Minibinder design against a MerR family transcriptional regulator from Kribbella

Target sequence: MLEVNERGISIAEAAERTGVSVHTLRYYERAGLVVTTVDRTAGGRRRYRQIDLDWIKICTRFRATGMPIRTIRQYAELVTAGRGNEKDRLELLETHRAEILTQLAQLTDSLELIDHKIDVYRGRMQAGDADQLWAPRE

Starting binder sequence: GAEVDRIERELATLDRIRQRYLAQLDGLLELVERDPGNAPRYYAQYRAVARLHKGTAARMVALYAELRGANRRWWASPEYKAREF

Folding the sequences together gives this model.
């Protein structure tokens, strides 16, 4: 199977290789989430090169982290603008990292409560006194 | 208990502050889009607000670590165990 780097591939083939739907690829274009000018045929069809596929995968990964679409769009704009703005790119990433860390702490607190409740029931059932936990009257 | 309640109130306050910073950060990126000629100014402001947001987020993470200990002490207390369900 030939590499995609020079001629590009159709949107249907790009969807297949990246694992995202054609609908999602069109959304990425409309939302400004592309970092390069994707070539077009005389009929206006997009031609996806390897660099476009690499970016689609990264963009999809960013979305999966919960990164806001506007943040991803501005990151793509900074990359498209070329060298010299790496401090701005870093700040976008560091800001989202702080959000992820906060969310992780929140989820960890939730998990600890659930683990505590599970331990209560497991311990009571092993000791044979689970029916001593509070319950409403019948 | 009272220790857990105090920490949870502090977290709620910090969460509101964090959300305000997030709104400001998003608004600055919107300004970059609408007024790109001033983008360097907006990104400078973004960095300043991001510093405050990172400080708030870090304090919340630390408070969640304190909450972990506070919860464990509360769950071990006779008061809690008397009404455990």
């Amino acid at each position: 199977m030939l590499e995609v780097n020079e001629r590009g591939i159709s949107i249907a083939e790009a969807a297949e290789r990246t694992g995202v739907s054609v609908h999602t690829l069109r959304y990425y274009e409309r939302a400004g989430l592309v970092v390069t000018t994707v070539d077009r045929t005389a009929g206006g069809r997009r031609r996806y090169r390897q660099i476009d596929l690499d970016w689609i995968k990264i963009c999809t990964r960013f979305r999966a982290t919960g990164m806001p679409i506007r943040t991803i769009r501005q990151y793509a704009e900074l990359v498209t603008a070329g060298r010299g703005n790496e401090k701005d790119r870093l700040e976008l990433l560091e800001t989202h990292r702080a959000e992820i860390l906060t969310q992780l702490a929140q989820l960890t607190d939730s998990l600890e409560l659930i683990d505590h409740k599970i331990d209560v029931y497991r311990g009571r059932m092993q000791a044979g006194d689970a029916d001593q936990l509070w319950a409403p009257r019948e | 208990g009272a220790e857990v309640d105090r920490i949870e109130r502090e977290l709620a306050t910090l969460d509101r502050i964090r959300q305000r910073y997030l709104a400001q950060l998003d608004g600055l990126l919107e300004l970059v889009e609408r007024d790109p000629g001033n983008a360097p100014r907006y990104y400078a402001q973004y960095r300043a607000v991001a510093r405050l947001h990172k400080g708030t987020a870090a304090r919340m993470v630390a408070l969640y670590a304190e909450l972990r200990g506070a919860n464990r002490r509360w769950w071990a207390s006779p008061e809690y165990k008397a009404r455990e369900f």

All structures and outcomes described here are model predictions, and none has been checked by experiment.

1. The first variant carried L29Q, in helix 1 of the binder, where the leucine nestled among target residues R70, T71, Q74 and L92. The modelled interface deteriorated sharply, and the starting design remained the parent sequence. The variant could not be placed reliably on the target. Glutamine probably brought a polar amide into an enclosed site better suited to a hydrocarbon side chain.

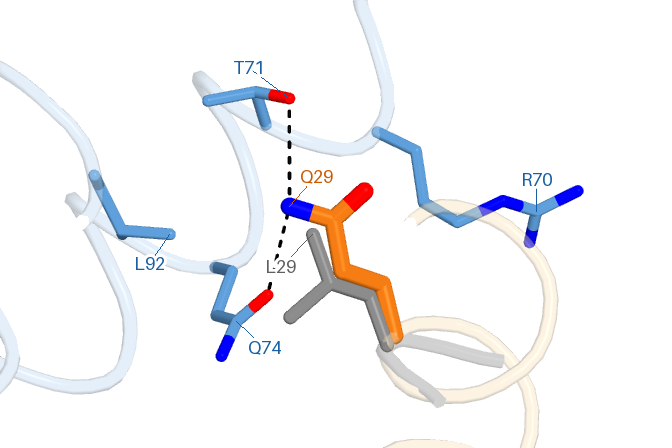
L29Q with target residues R70, T71, Q74 and L92, showing the old side chain in gray, the new one in orange and the target's residues in blue. Dashes in these pictures mark polar contacts in a single prediction; the text follows the consensus of the predictions, so the two can differ.

2. V32Q in helix 1 was combined with Y64H and R68A in helix 2. V32 grazed target Q74, Y64 lay across target A105, Q106 and D109, and R68 formed a salt bridge with target E112. The combination was predicted to be very harmful and was dropped. No dependable binding arrangement emerged. A smaller ring and a missing charge pair could both have contributed, but the effects of the mutations could not be separated.

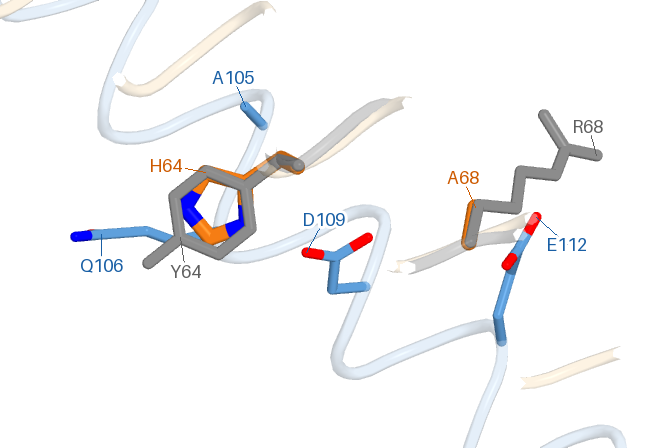
Y64H and R68A beside target residues A105, Q106, D109 and E112.

3. Y43V replaced a helix 2 tyrosine that hydrogen-bonded to target Q74 and rested against target L78 and D88. This was expected to hurt, so the tyrosine stayed. Valine only brushed D88, while binder E33 lost its own hydrogen bond to Q74 and binder A50 lost contact with target E91. The site appeared to need the reach and hydroxyl group of tyrosine, which may also have steadied nearby contacts.

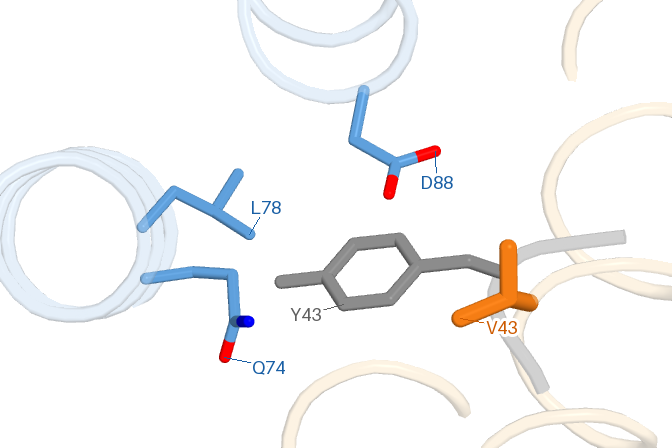
Position 43 in Y43V, with target residues Q74, L78 and D88.

4. This variant joined D15L and R18E in helix 1 with Y80Q in helix 3. D15 was at the fringe of target Q106, R18 paired with target E99 and touched T102, and Y80 leaned on target H116 and hydrogen-bonded to it. The set was predicted to destabilize the complex severely and was not kept. Its position on the target was uncertain. Turning an attraction to E99 into a repulsion was a plausible cause, though R18E was never tested alone.

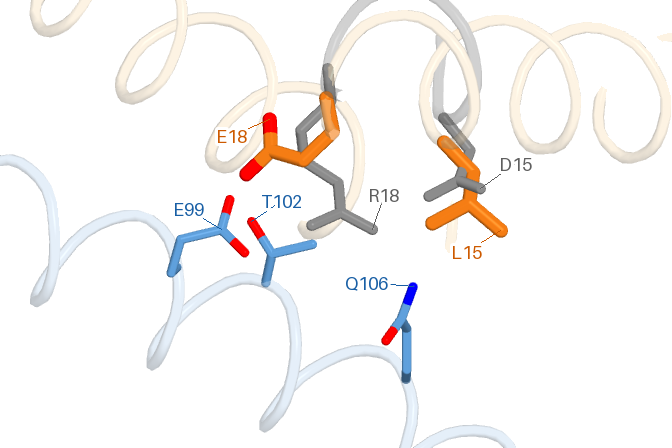
R18E and D15L near target residues E99, T102 and Q106, with the variant superimposed on the earlier design's pose.

5. E33Y altered a helix 1 glutamate that made salt bridges with target R70 and R73 and a hydrogen bond with target Q74. The modelled interface deteriorated, and the parent sequence was retained. Tyrosine simply lay against R73. Binder E30 took up salt bridges with both arginines, and binder Y43 gained contact with Q74 at the expense of target L78 and D88. The rearrangement apparently could not replace an acid well placed in this basic patch.

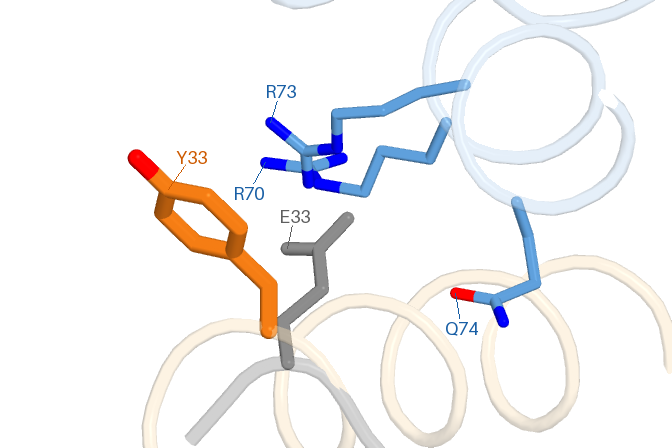
E33Y alongside target residues R70, R73 and Q74.

6. In helix 2, Y46N exchanged a tyrosine that covered target E91 and L92. The mutation was predicted to be harmful and was set aside. Asparagine made only glancing contact with E91, and binder L29 no longer met target T71. The short amide was probably unable to cover L92 and the nonpolar stem of E91 as the ring had.

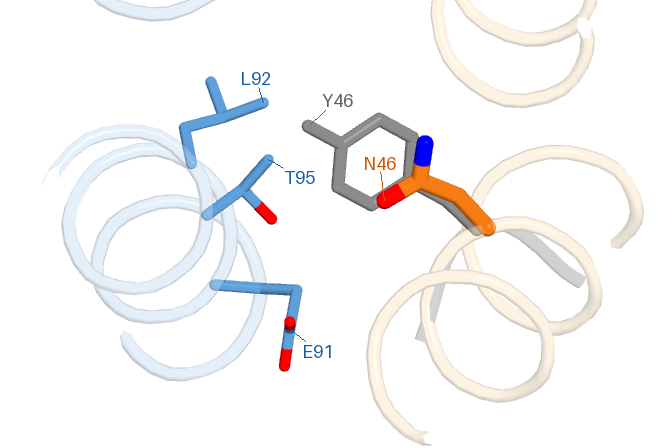
The Y46N site and target residues E91, L92 and T95.

7. M60D put an acid in place of a helix 2 methionine that touched target T102. It was predicted to be harmless but offered no clear gain, so methionine was kept. Aspartate preserved the T102 contact, and binder K54 settled against target E94. Tolerance of a charge suggested that this position was at least partly exposed to solvent.

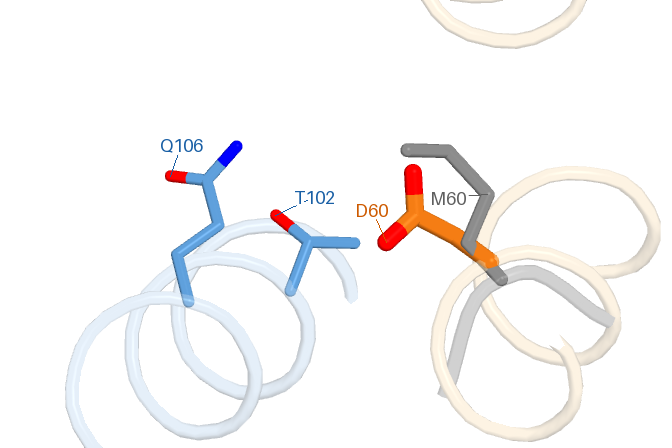
M60D with target residues T102 and Q106.

8. E10Q in helix 1 was tried with H53F and G69P in helix 2. Neither E10 nor G69 had lasting contact with the target, whereas H53 lay against target A98 and E99 and hydrogen-bonded to the latter. The modelled interface improved, and this variant became the parent sequence. F53 gave up the hydrogen bond but extended its contact to target T95, while binder L22 eased away from E99. Q10 and P69 stayed outside the interface. A nonpolar ring may have suited the methyl groups of T95 and A98, although the other mutations could have contributed through the binder's charge or fold.

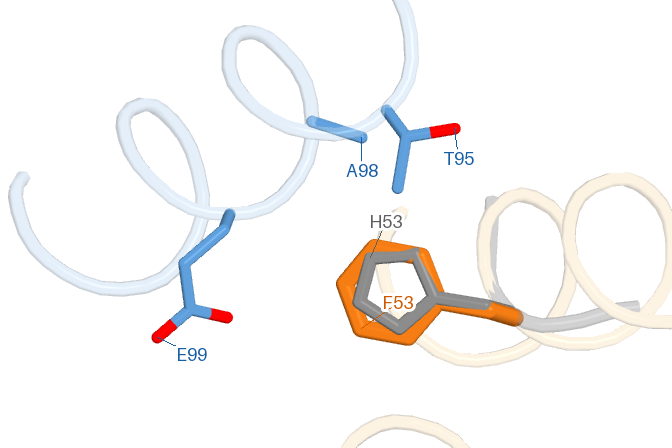
H53F next to target residues T95, A98 and E99.

9. L22R in helix 1 came with R68L and W75F in helix 2. L22 skimmed target E99, R68 was paired with target E112, and W75 spread over target E112, L113 and H116. Together they were expected to hurt badly, and none was adopted. The prediction gave no trustworthy placement. As in variant 2, the R68 salt bridge was removed, here along with some aromatic surface, but neither variant isolated its importance.

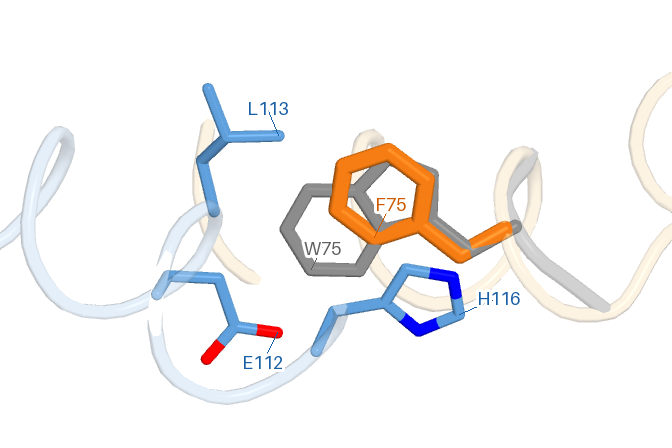
W75F with target residues E112, L113 and H116.

10. A50K lengthened a small helix 2 residue that sat against target E91. It was predicted to destabilize the complex greatly, and alanine was retained. K50 formed salt bridges with target E91 and E94 and touched T95, which also gained a hydrogen bond from binder Y46. However, binder K54 lost its bridges to those same glutamates. The new lysine seemed to compete for partners already engaged, while crowding a spot that suited a small residue.

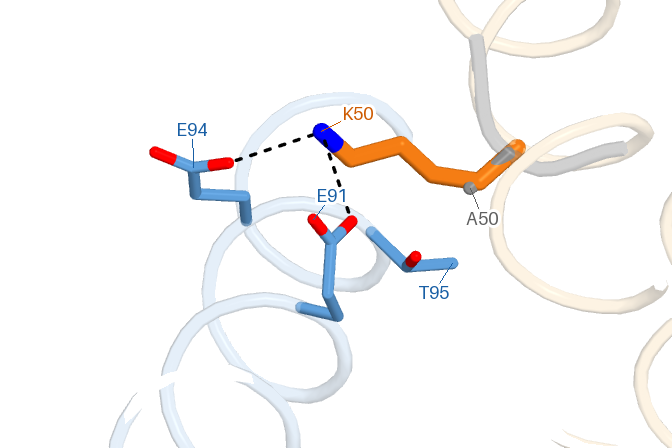
A50K among target residues E91, E94 and T95.

11. K54F changed the helix 2 lysine that bridged to target E91 and E94 and touched A98. The modelled interface deteriorated markedly, leaving the parent sequence as it was. Phenylalanine lay along target E94, T95 and A98, and binder R47 lost contact with target K87. Nonpolar contact probably could not compensate for leaving the glutamates without their positive partner.

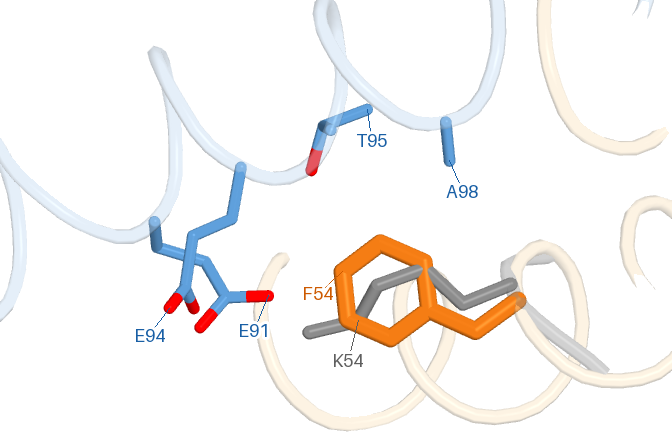
K54F facing target residues E91, E94, T95 and A98.

12. The helix 2 mutation R47Q neutralized an arginine that formed a salt bridge with target D88 and ran alongside target K87 and E91, close to the like charge of K87. It was expected to hurt and was not carried forward. Glutamine retained only the E91 contact. The pairing with D88 and the longer side chain were apparently worth more than any relief from repulsion by K87.

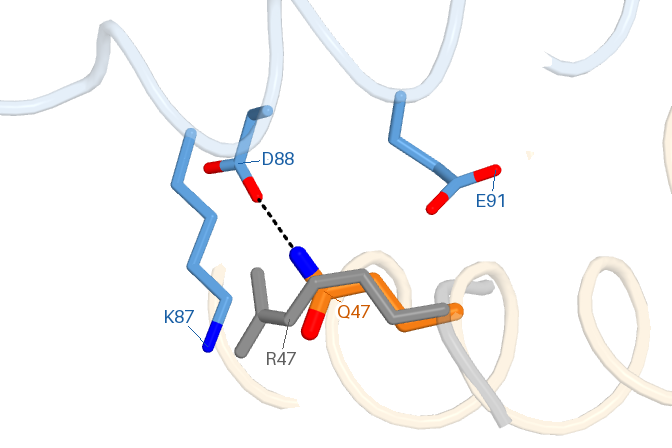
R47Q with target residues K87, D88 and E91.

13. F85P altered the last residue of the binder's terminal loop, whose backbone hydrogen-bonded to target K117. The mutation was predicted to stabilize the complex and joined the parent sequence. Proline preserved the backbone bond, and the neighbouring binder residue E84 gained a salt bridge with K117. By restricting the backbone, proline may have held the tail in a favorable position.

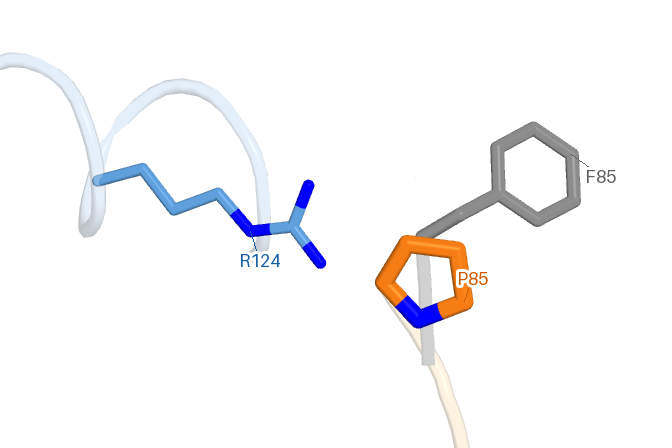
F85P shown with target residue R124.

14. E33R in helix 1 was combined with R47Y and F53P in helix 2. E33 engaged target R70, R73 and Q74; R47 paired with target D88 and touched K87 and E91; and F53 covered target T95, A98 and E99. The variant was predicted to be very harmful and was discarded. No well-defined complex was obtained. Each mutation was a possible cause: arginine would face a basic patch, tyrosine could not form the D88 salt bridge, and proline could disrupt the middle of helix 2.

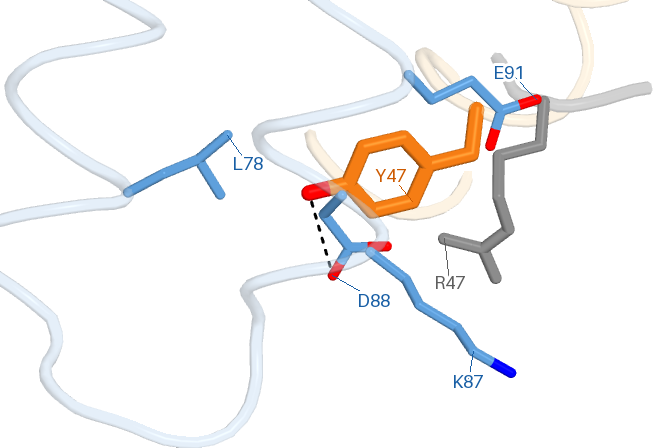
R47Y near target residues L78, K87, D88 and E91.

15. M60Q returned to the helix 2 methionine beside target T102. The modelled interface deteriorated, so M60 was again kept. Glutamine still touched T102, and the contacts offered no explanation. Polarity alone was an unlikely reason, since aspartate had been tolerated here.

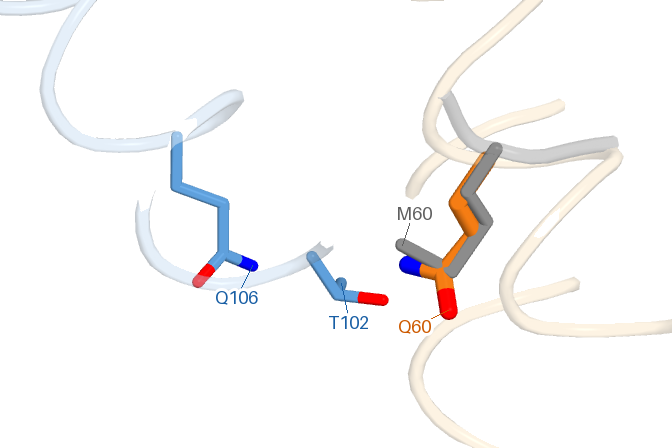
M60Q beside target residues T102 and Q106.

16. L25H substituted a helix 1 leucine that made only light contact with target T95. It was predicted to destabilize the complex and was not adopted. Histidine touched T95 just as lightly, but binder E33 no longer lay as closely against target Q74. Leucine may have mattered mainly for seating helix 1, although these small contact changes did not establish that.

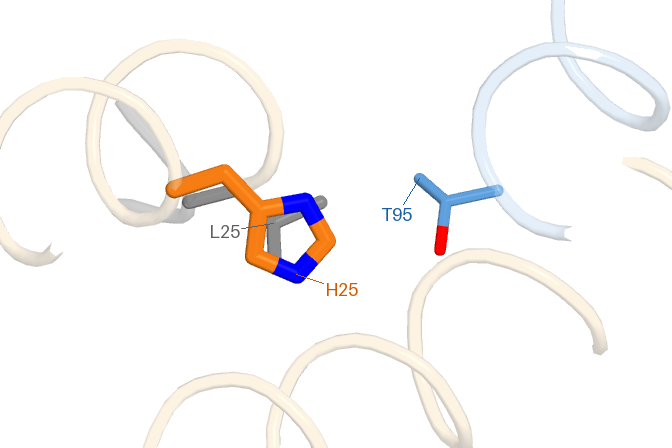
The L25H site with target residue T95.

17. L67M and R72I in helix 2 were tried with E84D in the terminal loop. L67 and R72 grazed target D109 and E112, respectively, and E84 had its salt bridge with target K117. The modelled interface was essentially unchanged in quality, and the parent sequence stood. M67 still brushed D109, while I72 and D84 had no persistent target contacts. Unless the mutations offset one another, the E84 bridge was dispensable, which cast doubt on it as the source of the gain from F85P.

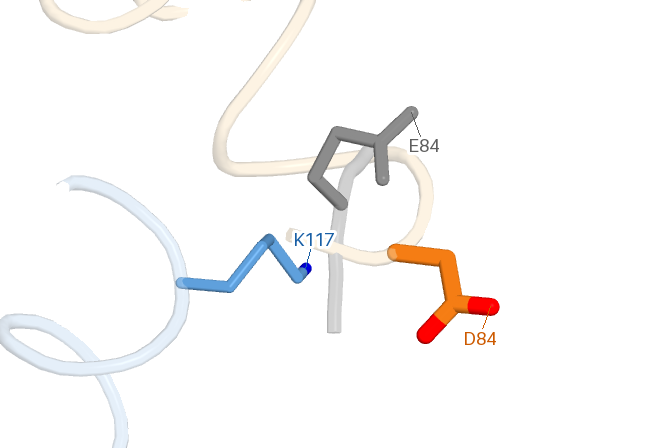
E84D with target residue K117.

18. This variant combined L25T in helix 1 with M60N and V61M in helix 2. L25 skimmed target T95, M60 touched target T102, and V61 lay at the edge of target L101, T102 and A105. The set was expected to hurt considerably and was dropped. T25 lost contact with the target, N60 stayed against T102, and M61 lightly touched only L101 and A105. Such modest shifts did not explain the large effect. Threonine and asparagine favor helices less than the residues they replaced, which may have played a part.

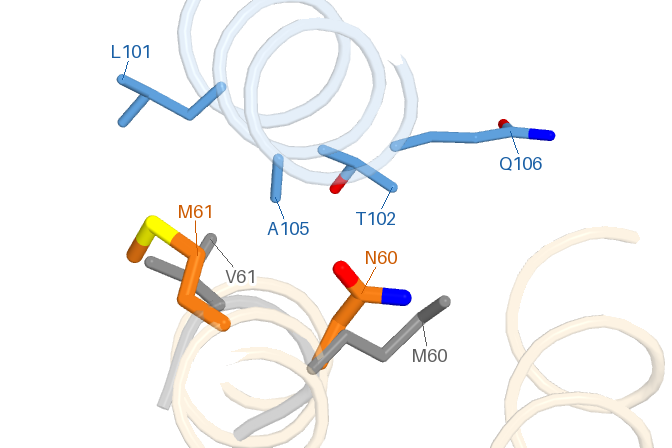
M60N and V61M with target residues L101, T102, A105 and Q106.

19. R72D reversed the charge of a helix 2 residue on the margin of target E112. It was predicted to be strongly harmful, and arginine was retained. D72 had no lasting target contact, binder E33 loosened against target Q74, and binder E84 lost its bridge to target K117. Since isoleucine had been tolerated in variant 17, losing arginine was probably not the whole cause. Aspartate may have been repelled by acidic target residues such as E112, or may have unsettled the helix.

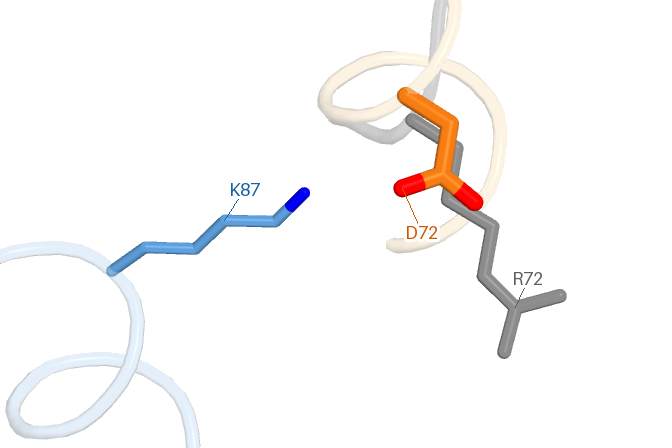
R72D with target residue K87, with the old binder superimposed on the new pose.

The best design was variant 13, which carried E10Q, H53F, G69P and F85P. Its modelled interface was confidently predicted and greatly improved over that of the starting design.

Final binder sequence: GAEVDRIERQLATLDRIRQRYLAQLDGLLELVERDPGNAPRYYAQYRAVARLFKGTAARMVALYAELRPANRRWWASPEYKAREP

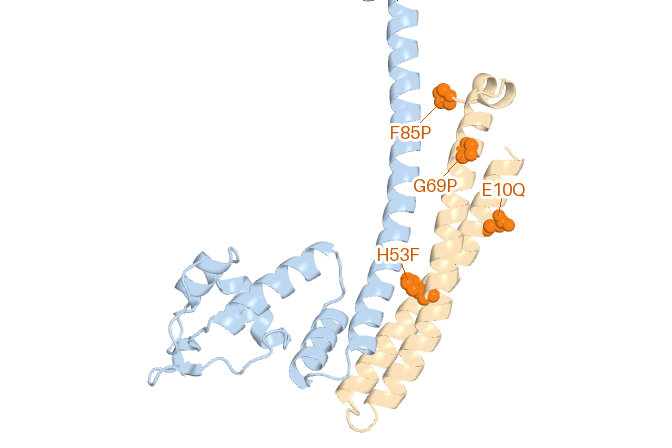
The whole final complex, with the target in pale blue, the binder in pale orange and side chains that differ from the start as orange spheres.

The predictions favored a binder that matched the changing charge along the target's helices. They called for an acid at binder position 33, facing target R70 and R73, and for basic residues at 47 and 54, facing target D88, E91 and E94. Between these, they favored leucine at 29 against target T71 and L92, tyrosine at 43 reaching target Q74 and L78, tyrosine at 46 over target E91 and L92, and a small residue at 50. Leucine at 25 and methionine at 60 were worth retaining, though aspartate also served at 60.

Proline at binder position 85 was the only isolated gain, while phenylalanine at 53, over target T95, A98 and E99, was favored as part of a set. Binder R18 and R68 supplied salt bridges to target E99 and E112, and Y64, W75 and Y80 covered the target from A105 to H116. These five were mutated only in combinations, so their individual importance remained uncertain.

The predictions argued against a polar residue at binder position 29, shrinking the tyrosines at 43 and 46, trading the salt bridges at 33, 47 or 54 for neutral contact, and placing an acid at 72. They also disfavored lysine at 50, whose new salt bridges came at the expense of those K54 already made.